# Mutating an antibody Fv against a DUF2283 domain-containing protein

The target was a DUF2283 domain-containing protein from Amycolatopsis: MNYPRVRWDRSANAASIDLGESSGPRRGLPVEDGDGNVVAVLRFSPEGELVEVELLEADVQLPKIFRD

The starting Fv, numbered sequentially along each chain, was: VH: EVQLVQSGAEVKKPGESLKISCKGSGYTFTDHWLGWVRQMPGKGLEWMGIIYPYVSVTRYSPSFQGQVTISADKSISTAYLQWSSLKASDTAMYYCARDDPDLDTLAFWGQGTLVTVSS VL: DIQMTQSPSSLSASVGDRVTITCRASQSIDEYLNWYQQKPGKAPKLLIYAASSLQSGVPSRFSGSGSGTDFTLTISSLQPEDFATYYCQQYYSNPLTFGQGTKVEVK

Co-folded model of the target and the binder:
């Protein structure tokens, strides 16, 4: 598996930046903007490694070079 | 297997409130976006909006913003579509559909809920 | 919003006919187009995703082609179970939008 890997779920307008495999259930940490809106979720392995960054508004958040 | 089971048909009068449901099973409910689609009698399909139940983030089509409320109760794996005051023009079939991130599409659909609003 | 226009709105065909349905987007959507089939009283069923990829369990008589703004769904030899309404749907950007539908009726 080649990491990092960008996946774009266009129908949901969401993206994932995969950083590694998880050995078990992942723990999610929501990230809020300054207005309290959840804009991302960080996902950690049981060992505490960051394995995924989810972007919940990909058309704004995903850099242009990954959108094609 | 992945199943989306919707609540039963509704017959309502204008001005009444309504909350219809979509229960997901066969997958981790909080890991997937779930959308709602309207089909008015004899008409085509209209995407209403979508929810990510993990964090209750919703996004609406501009045509439906402020007209309905999409919500979820993750403790019972259920999404909702809700009106505070129904209009006759809300008469339609309503489908829930789960996003499939591998196909980038709404691949799993509920059976539909018919809502009839008439005097 | 990206507008999707299907042609024709309806057609009459016989079993064994080759059926072609077109879909045009108001702007380029690359290949981000689905085709759905819907029978009366039933939920839509995904046939084609990514303009040309056949969904699992869908018969090979269905095919999709196109990119950019112009797309085609083809049924090579119409079967009795293919009388239905067909919708294209773009997923290039939100809001997701559907074509108005094409009803395929028995001749």

All structures and effects on binding were computed, and none was tested experimentally.

## Step 1: H:Tyr54 to Gln, L:Tyr91 to Glu

With glutamine in place of heavy-chain H:Tyr54 and glutamate in place of light-chain L:Tyr91, the target was predicted to be held far more weakly. H:Tyr54 had hydrogen-bonded to the Gly28 backbone and leaned on Val41, while L:Tyr91 touched Ser11 (unprefixed residues are the target's). The variant could not be placed reliably, leaving the cause unclear. The starting Fv remained the working design.

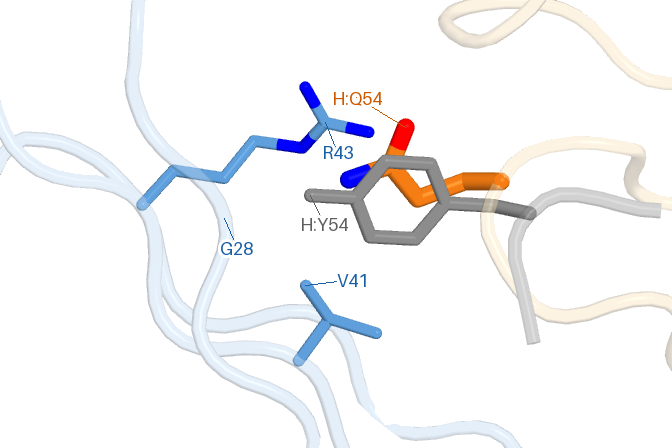
Glutamine (orange, new) in place of H:Tyr54 (gray, old), with target Gly28, Val41 and Arg43 (blue). Here and below, any dashes link polar atoms that lie close in one sampled model; the text follows the consensus of the predictions, so the two can differ.

## Step 2: H:Val57 to Lys, L:Tyr92 to Glu

Given lysine in place of H:Val57 and glutamate in place of L:Tyr92, the variant was expected to surpass the working design. Valine had simply touched Val38; lysine hydrogen-bonded to its backbone, lay against Leu56 and formed a salt bridge with Glu57. Glutamate traded tyrosine's packing and backbone hydrogen bond with Arg10 for a salt bridge. Complementary charges probably helped, and both mutations were kept.

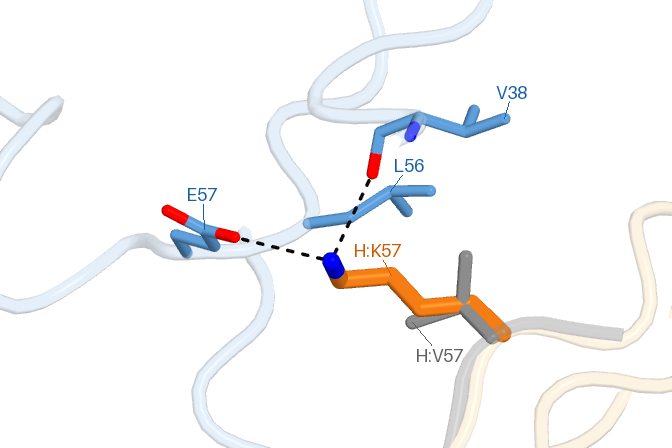
Lysine in place of H:Val57, with target Val38, Leu56 and Glu57.

## Step 3: H:Tyr54 to Phe

Phenylalanine in place of H:Tyr54 was compared with the working design, and its predicted binding was about equivalent. The ring still met Gly28 and Val41 but lost its hydrogen bond and its contact with Arg43, which paired with H:Asp31. The hydroxyl seemed dispensable, though the mutation was not adopted here.

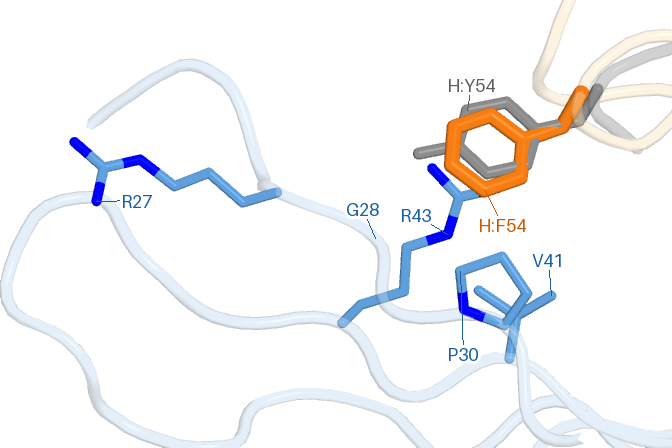
Phenylalanine in place of H:Tyr54, with target Gly28, Val41 and Arg43.

## Step 4: H:Tyr54 to Phe, H:Asp99 to Leu, H:Pro101 to Lys

Carrying phenylalanine in place of H:Tyr54, leucine in place of H:Asp99 and lysine in place of H:Pro101, the Fv was predicted to bind more readily. Aspartate had hydrogen-bonded to Ser11 but sat near the negative Asp9; leucine packed against Ser11 and Ala12 without that repulsion. Proline had grazed Asp9, whereas lysine lay near the like-charged Arg26. Since phenylalanine alone had been neutral, leucine was a plausible but unproven contributor. All three were kept.

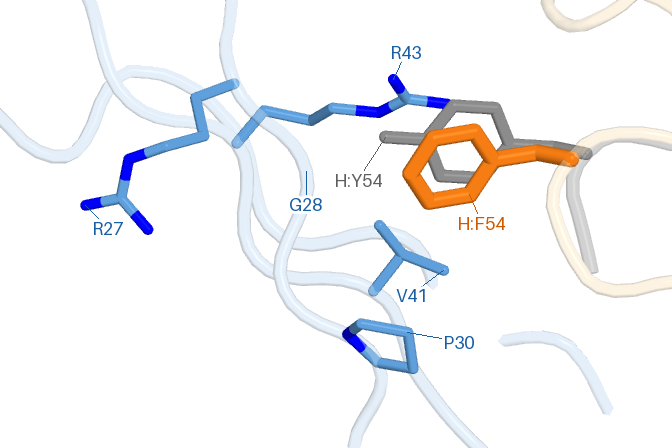
Phenylalanine in place of H:Tyr54, with target Gly28, Pro30 and Val41.

## Step 5: L:Asn94 to Leu

With leucine in place of L:Asn94, a tighter hold on the target was predicted. A hydrogen bond to the Ser11 backbone gave way to packing against Ser11 and Ala12, while H:Leu99 left Ala12. Covering this loop with a nonpolar side chain was apparently worth more than a bond that water could also supply. The mutation joined the working design.

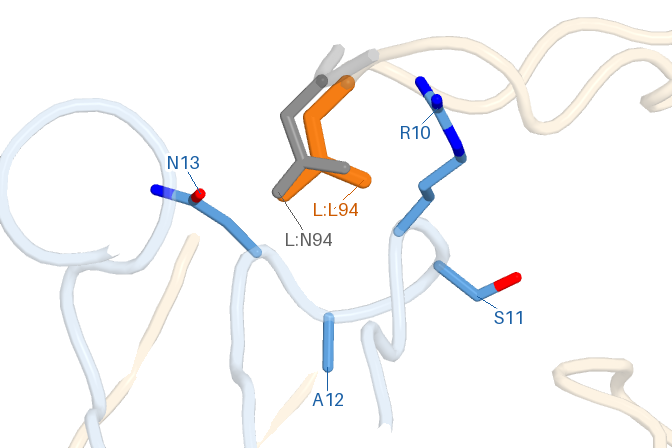
Leucine in place of L:Asn94, with target Ser11 and Ala12.

## Step 6: H:Phe54 to Trp, H:Leu99 to Ala, L:Leu96 to Met

Given tryptophan in place of H:Phe54, alanine in place of H:Leu99 and methionine in place of L:Leu96, binding was expected to fall far short. Tryptophan exchanged Pro30 for Arg43, methionine preserved contact with Ser11, and alanine scarcely reached that serine. H:Asp104 also lost hydrogen bonds to Arg10 and Ser11, suggesting a loosened fit around the loop. None was retained.

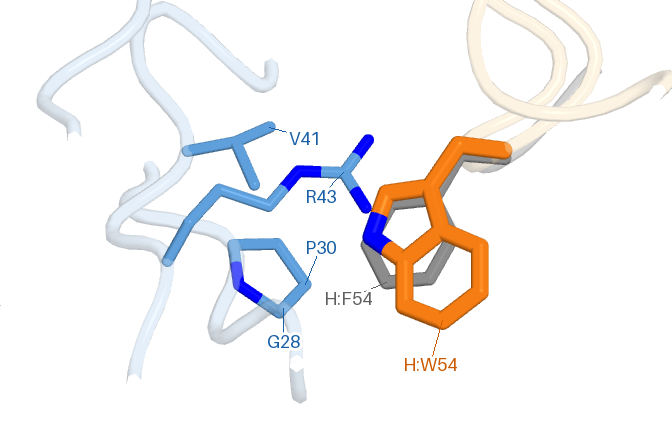
Tryptophan in place of H:Phe54, with target Gly28, Pro30, Val41 and Arg43.

## Step 7: H:Thr30 to Asp, L:Tyr32 to Leu

The variant with aspartate in place of H:Thr30 and leucine in place of L:Tyr32 was judged roughly equivalent in computed binding. Aspartate lost threonine's faint contact with Arg43. Leucine still lay against Arg10 without tyrosine's hydrogen bond, which therefore seemed inessential. The working design stood.

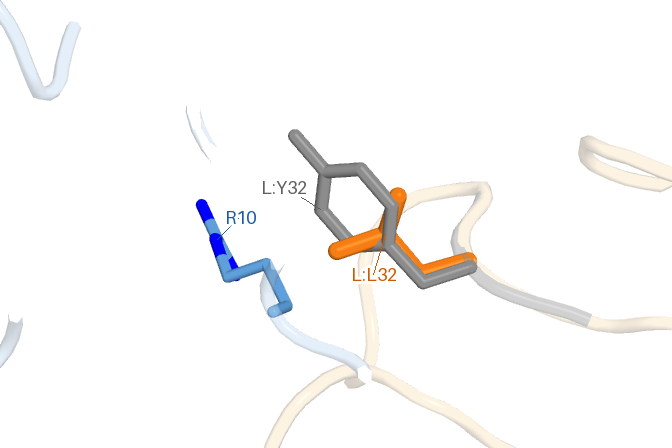
Leucine in place of L:Tyr32, with target Arg10.

## Step 8: L:Tyr91 to Trp

Bearing tryptophan in place of L:Tyr91, the Fv was predicted to bind less readily. Tyrosine had only brushed Arg10 and Ser11, whereas tryptophan rested against Arg10. The added contact did not explain the decline, and the mutation was dropped.

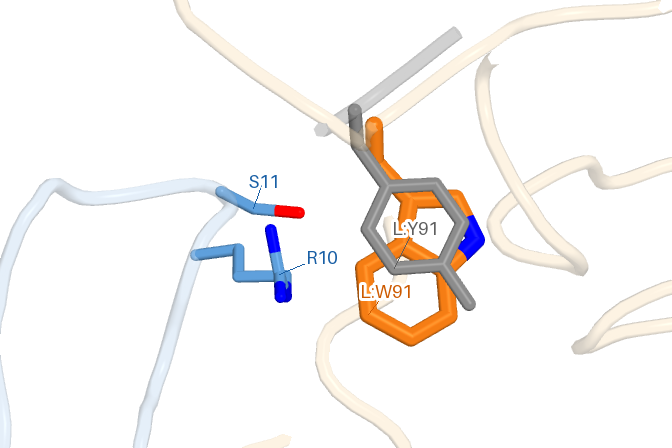
Tryptophan in place of L:Tyr91, with target Arg10 and Ser11.

## Step 9: H:Thr30 to Tyr

With tyrosine in place of H:Thr30, the target was expected to be held about equally tightly. Threonine had hardly reached Arg43, and tyrosine, like aspartate earlier, found no lasting partner. Although a few contacts shifted elsewhere, the position looked peripheral, and threonine stayed.

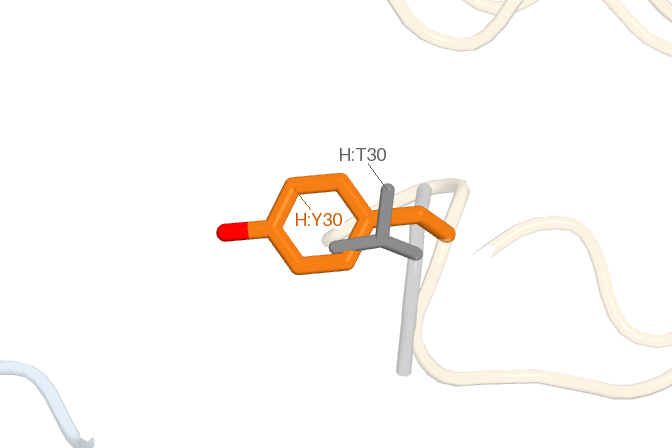
Tyrosine in place of H:Thr30, with no target residue near enough to draw.

## Step 10: H:Val55 to Ile, H:Lys57 to Val, L:Leu96 to Ser

Given isoleucine in place of H:Val55, valine in place of H:Lys57 and serine in place of L:Leu96, predicted binding fell far below that of the working design. Isoleucine added Val41 and Leu56 to its position's contacts with Pro30 and Val38. However, lysine's interactions, including the Glu57 salt bridge, vanished, as did leucine's packing against Ser11. The losses probably outweighed the gain, and the variant was discarded.

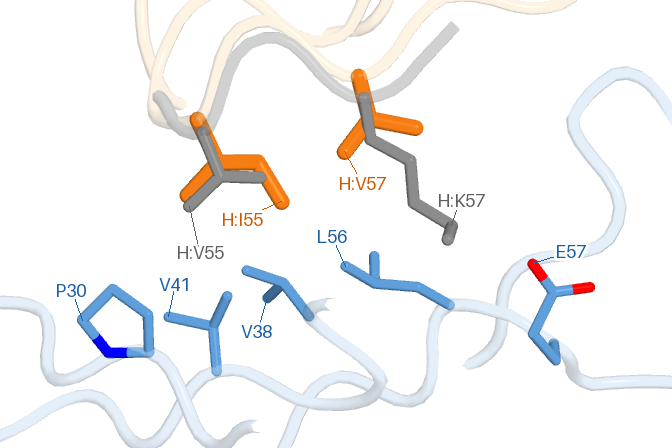
Isoleucine in place of H:Val55 and valine in place of H:Lys57, with target Pro30, Val38, Leu56 and Glu57.

## Step 11: H:Ile50 to Asn, L:Tyr32 to Ile

Asparagine in place of H:Ile50 and isoleucine in place of L:Tyr32 were assessed together, and modelled binding was worse. Packing against Ala12 became a hydrogen bond to the Ser11 backbone, while L:Ile32 touched Arg10 without bonding to it. Leucine had done likewise harmlessly in step 7, so suspicion fell on the polar asparagine, though isoleucine's branching could also have mattered. Neither was kept.

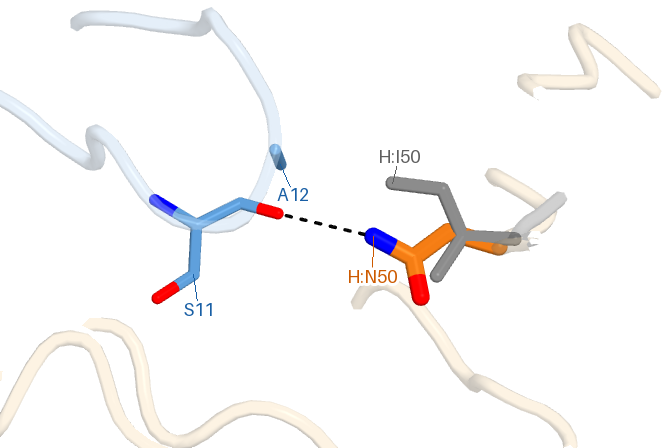
Asparagine in place of H:Ile50, with target Ser11 and Ala12.

## Step 12: H:Phe54 to Tyr, H:Val55 to Phe, L:Tyr32 to Phe

Carrying tyrosine in place of H:Phe54 and phenylalanine in place of both H:Val55 and L:Tyr32, the Fv was predicted to bind far less readily. H:Phe55 extended to Val41, while H:Tyr54 lost Pro30 and Val41 and only skimmed Gly28. L:Phe32 kept the Arg10 packing but not the hydrogen bond. Tyrosine had fitted position 54 before, so its bulky new neighbour may have displaced it. The working design was unchanged.

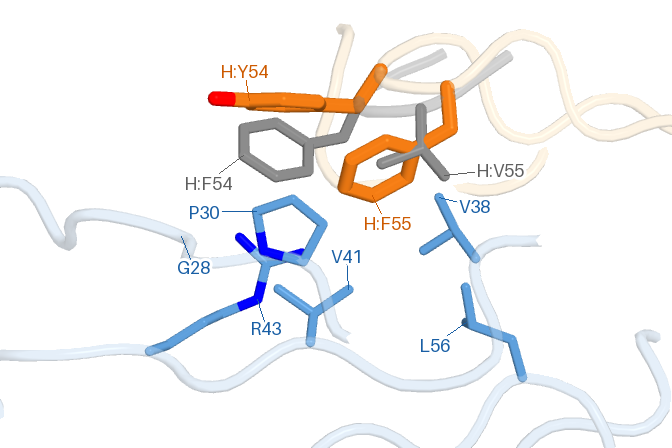
Phenylalanine in place of H:Val55 and tyrosine in place of H:Phe54, with target Gly28, Pro30, Val38 and Val41.

## Step 13: H:Tyr52 to Ala, H:Phe54 to Tyr, H:Val55 to Asp

With alanine in place of H:Tyr52, tyrosine in place of H:Phe54 and aspartate in place of H:Val55, a far weaker hold was predicted. H:Tyr52 had hydrogen-bonded to Arg43 and Glu54 and touched Leu56. No dependable pose emerged, but removing that side chain and putting a charge beside nonpolar Pro30 and Val38 were both plausible causes. All were rejected.

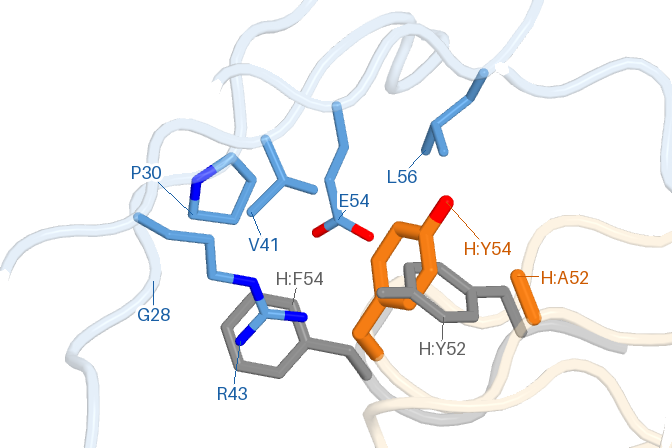
Tyrosine in place of H:Phe54 and alanine in place of H:Tyr52, laid onto the earlier pose, with target Gly28, Arg43, Glu54 and Leu56.

## Step 14: H:Asp104 to Trp

Given tryptophan in place of H:Asp104, the variant was expected to trail the working design by a wide margin. Despite lying near Asp9, aspartate had hydrogen-bonded to the Arg10 and Ser11 backbone and the Ser11 side chain. Tryptophan spread over Arg7, Trp8 and Asp9, but only its own backbone still bonded to Ser11. The polar network apparently mattered more than the repulsion, and aspartate stayed.

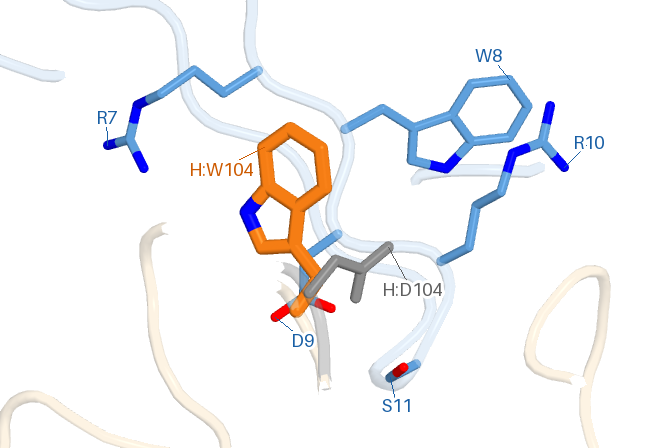
Tryptophan in place of H:Asp104, with target Arg7 through Ser11.

## Step 15: H:Leu99 to Arg, L:Tyr91 to Phe, L:Leu94 to Phe

The variant with arginine in place of H:Leu99 and phenylalanine in place of both L:Tyr91 and L:Leu94 was judged far worse in predicted binding. Arginine paired with Asp9 and hydrogen-bonded to Ser11, and L:Phe91 settled against Arg10. Yet L:Phe94 lost leucine's close fit to Ser11 and Ala12, and the H:Asp104 backbone released Ser11. Extra bulk may have disturbed the fit to this loop. None was carried forward.

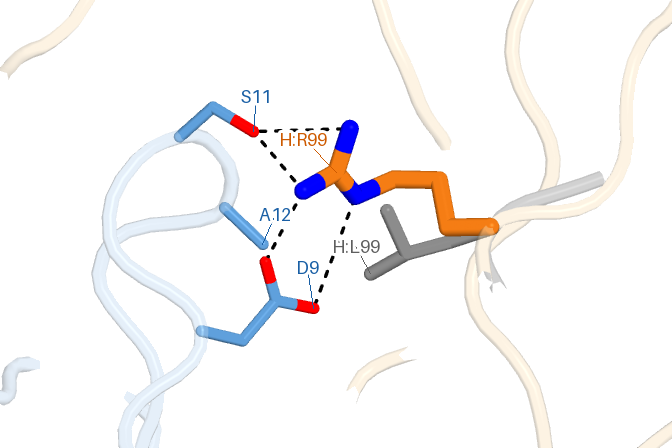
Arginine in place of H:Leu99, with target Asp9, Ser11 and Ala12.

## Step 16: H:Lys101 to Ala, H:Asp104 to Glu, L:Tyr32 to Phe

Bearing alanine in place of H:Lys101, glutamate in place of H:Asp104 and phenylalanine in place of L:Tyr32, the Fv was predicted to bind less readily. Alanine removed a positive charge near Arg7 and Arg26, and phenylalanine gave up the Arg10 hydrogen bond. Glutamate gained a salt bridge to Arg10 but lost aspartate's side-chain bonds to Ser11, perhaps because it was too long. The mutations were set aside.

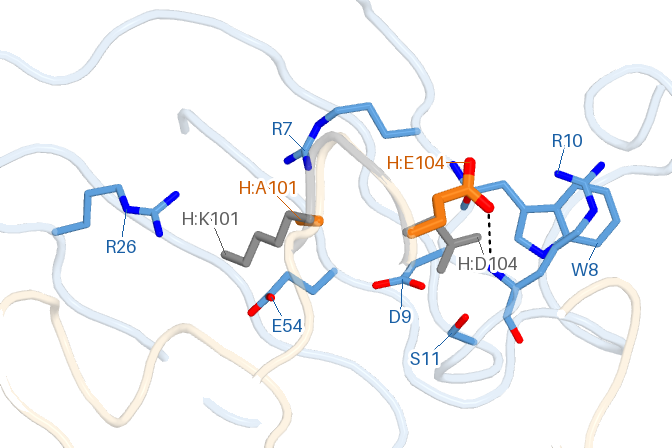
Glutamate in place of H:Asp104 and alanine in place of H:Lys101, with target Arg7, Asp9, Arg10, Ser11 and Arg26.

## The final design and the target's preferences

The working design from step 5 was best overall, with predicted binding far better than the start's: VH: EVQLVQSGAEVKKPGESLKISCKGSGYTFTDHWLGWVRQMPGKGLEWMGIIYPFVSKTRYSPSFQGQVTISADKSISTAYLQWSSLKASDTAMYYCARLDKDLDTLAFWGQGTLVTVSS VL: DIQMTQSPSSLSASVGDRVTITCRASQSIDEYLNWYQQKPGKAPKLLIYAASSLQSGVPSRFSGSGSGTDFTLTISSLQPEDFATYYCQQYESLPLTFGQGTKVEVK

It carried H:Phe54, H:Lys57, H:Leu99, H:Lys101, L:Glu92 and L:Leu94, and its interface was modelled with confidence.

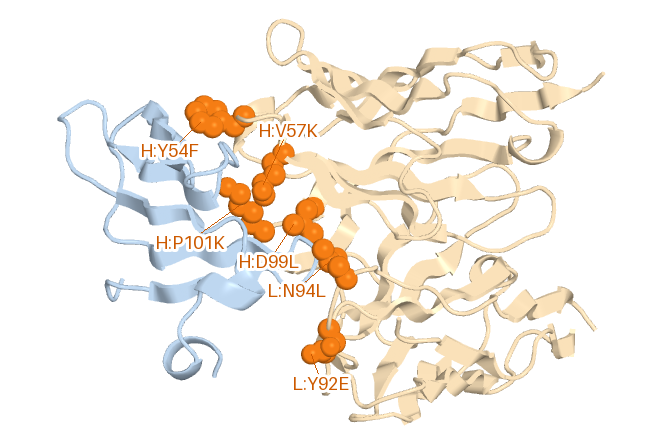
The final complex, with the target pale blue, the binder pale orange and the mutated side chains as orange spheres.

Around the target's Arg10–Ala12 loop, the predictions favored a short hydrogen-bonding aspartate at H:104, with moderately sized nonpolar side chains at H:50, H:99, L:94 and L:96. Single mutations supported this most directly at H:104 and L:94.

Elsewhere, mostly on evidence from combined mutations, they favored tyrosine at H:52 for Arg43 and Glu54, phenylalanine or tyrosine at H:54 against Gly28 and Val41, a compact valine at H:55, and lysine at H:57 opposite Glu57.

They argued against tryptophan at H:104 or L:91, and against combinations that put an aromatic ring or a charge at H:55 or stripped packing from the loop. New contacts did not rescue variants that weakened the hydrogen bonding between H:104 and Ser11.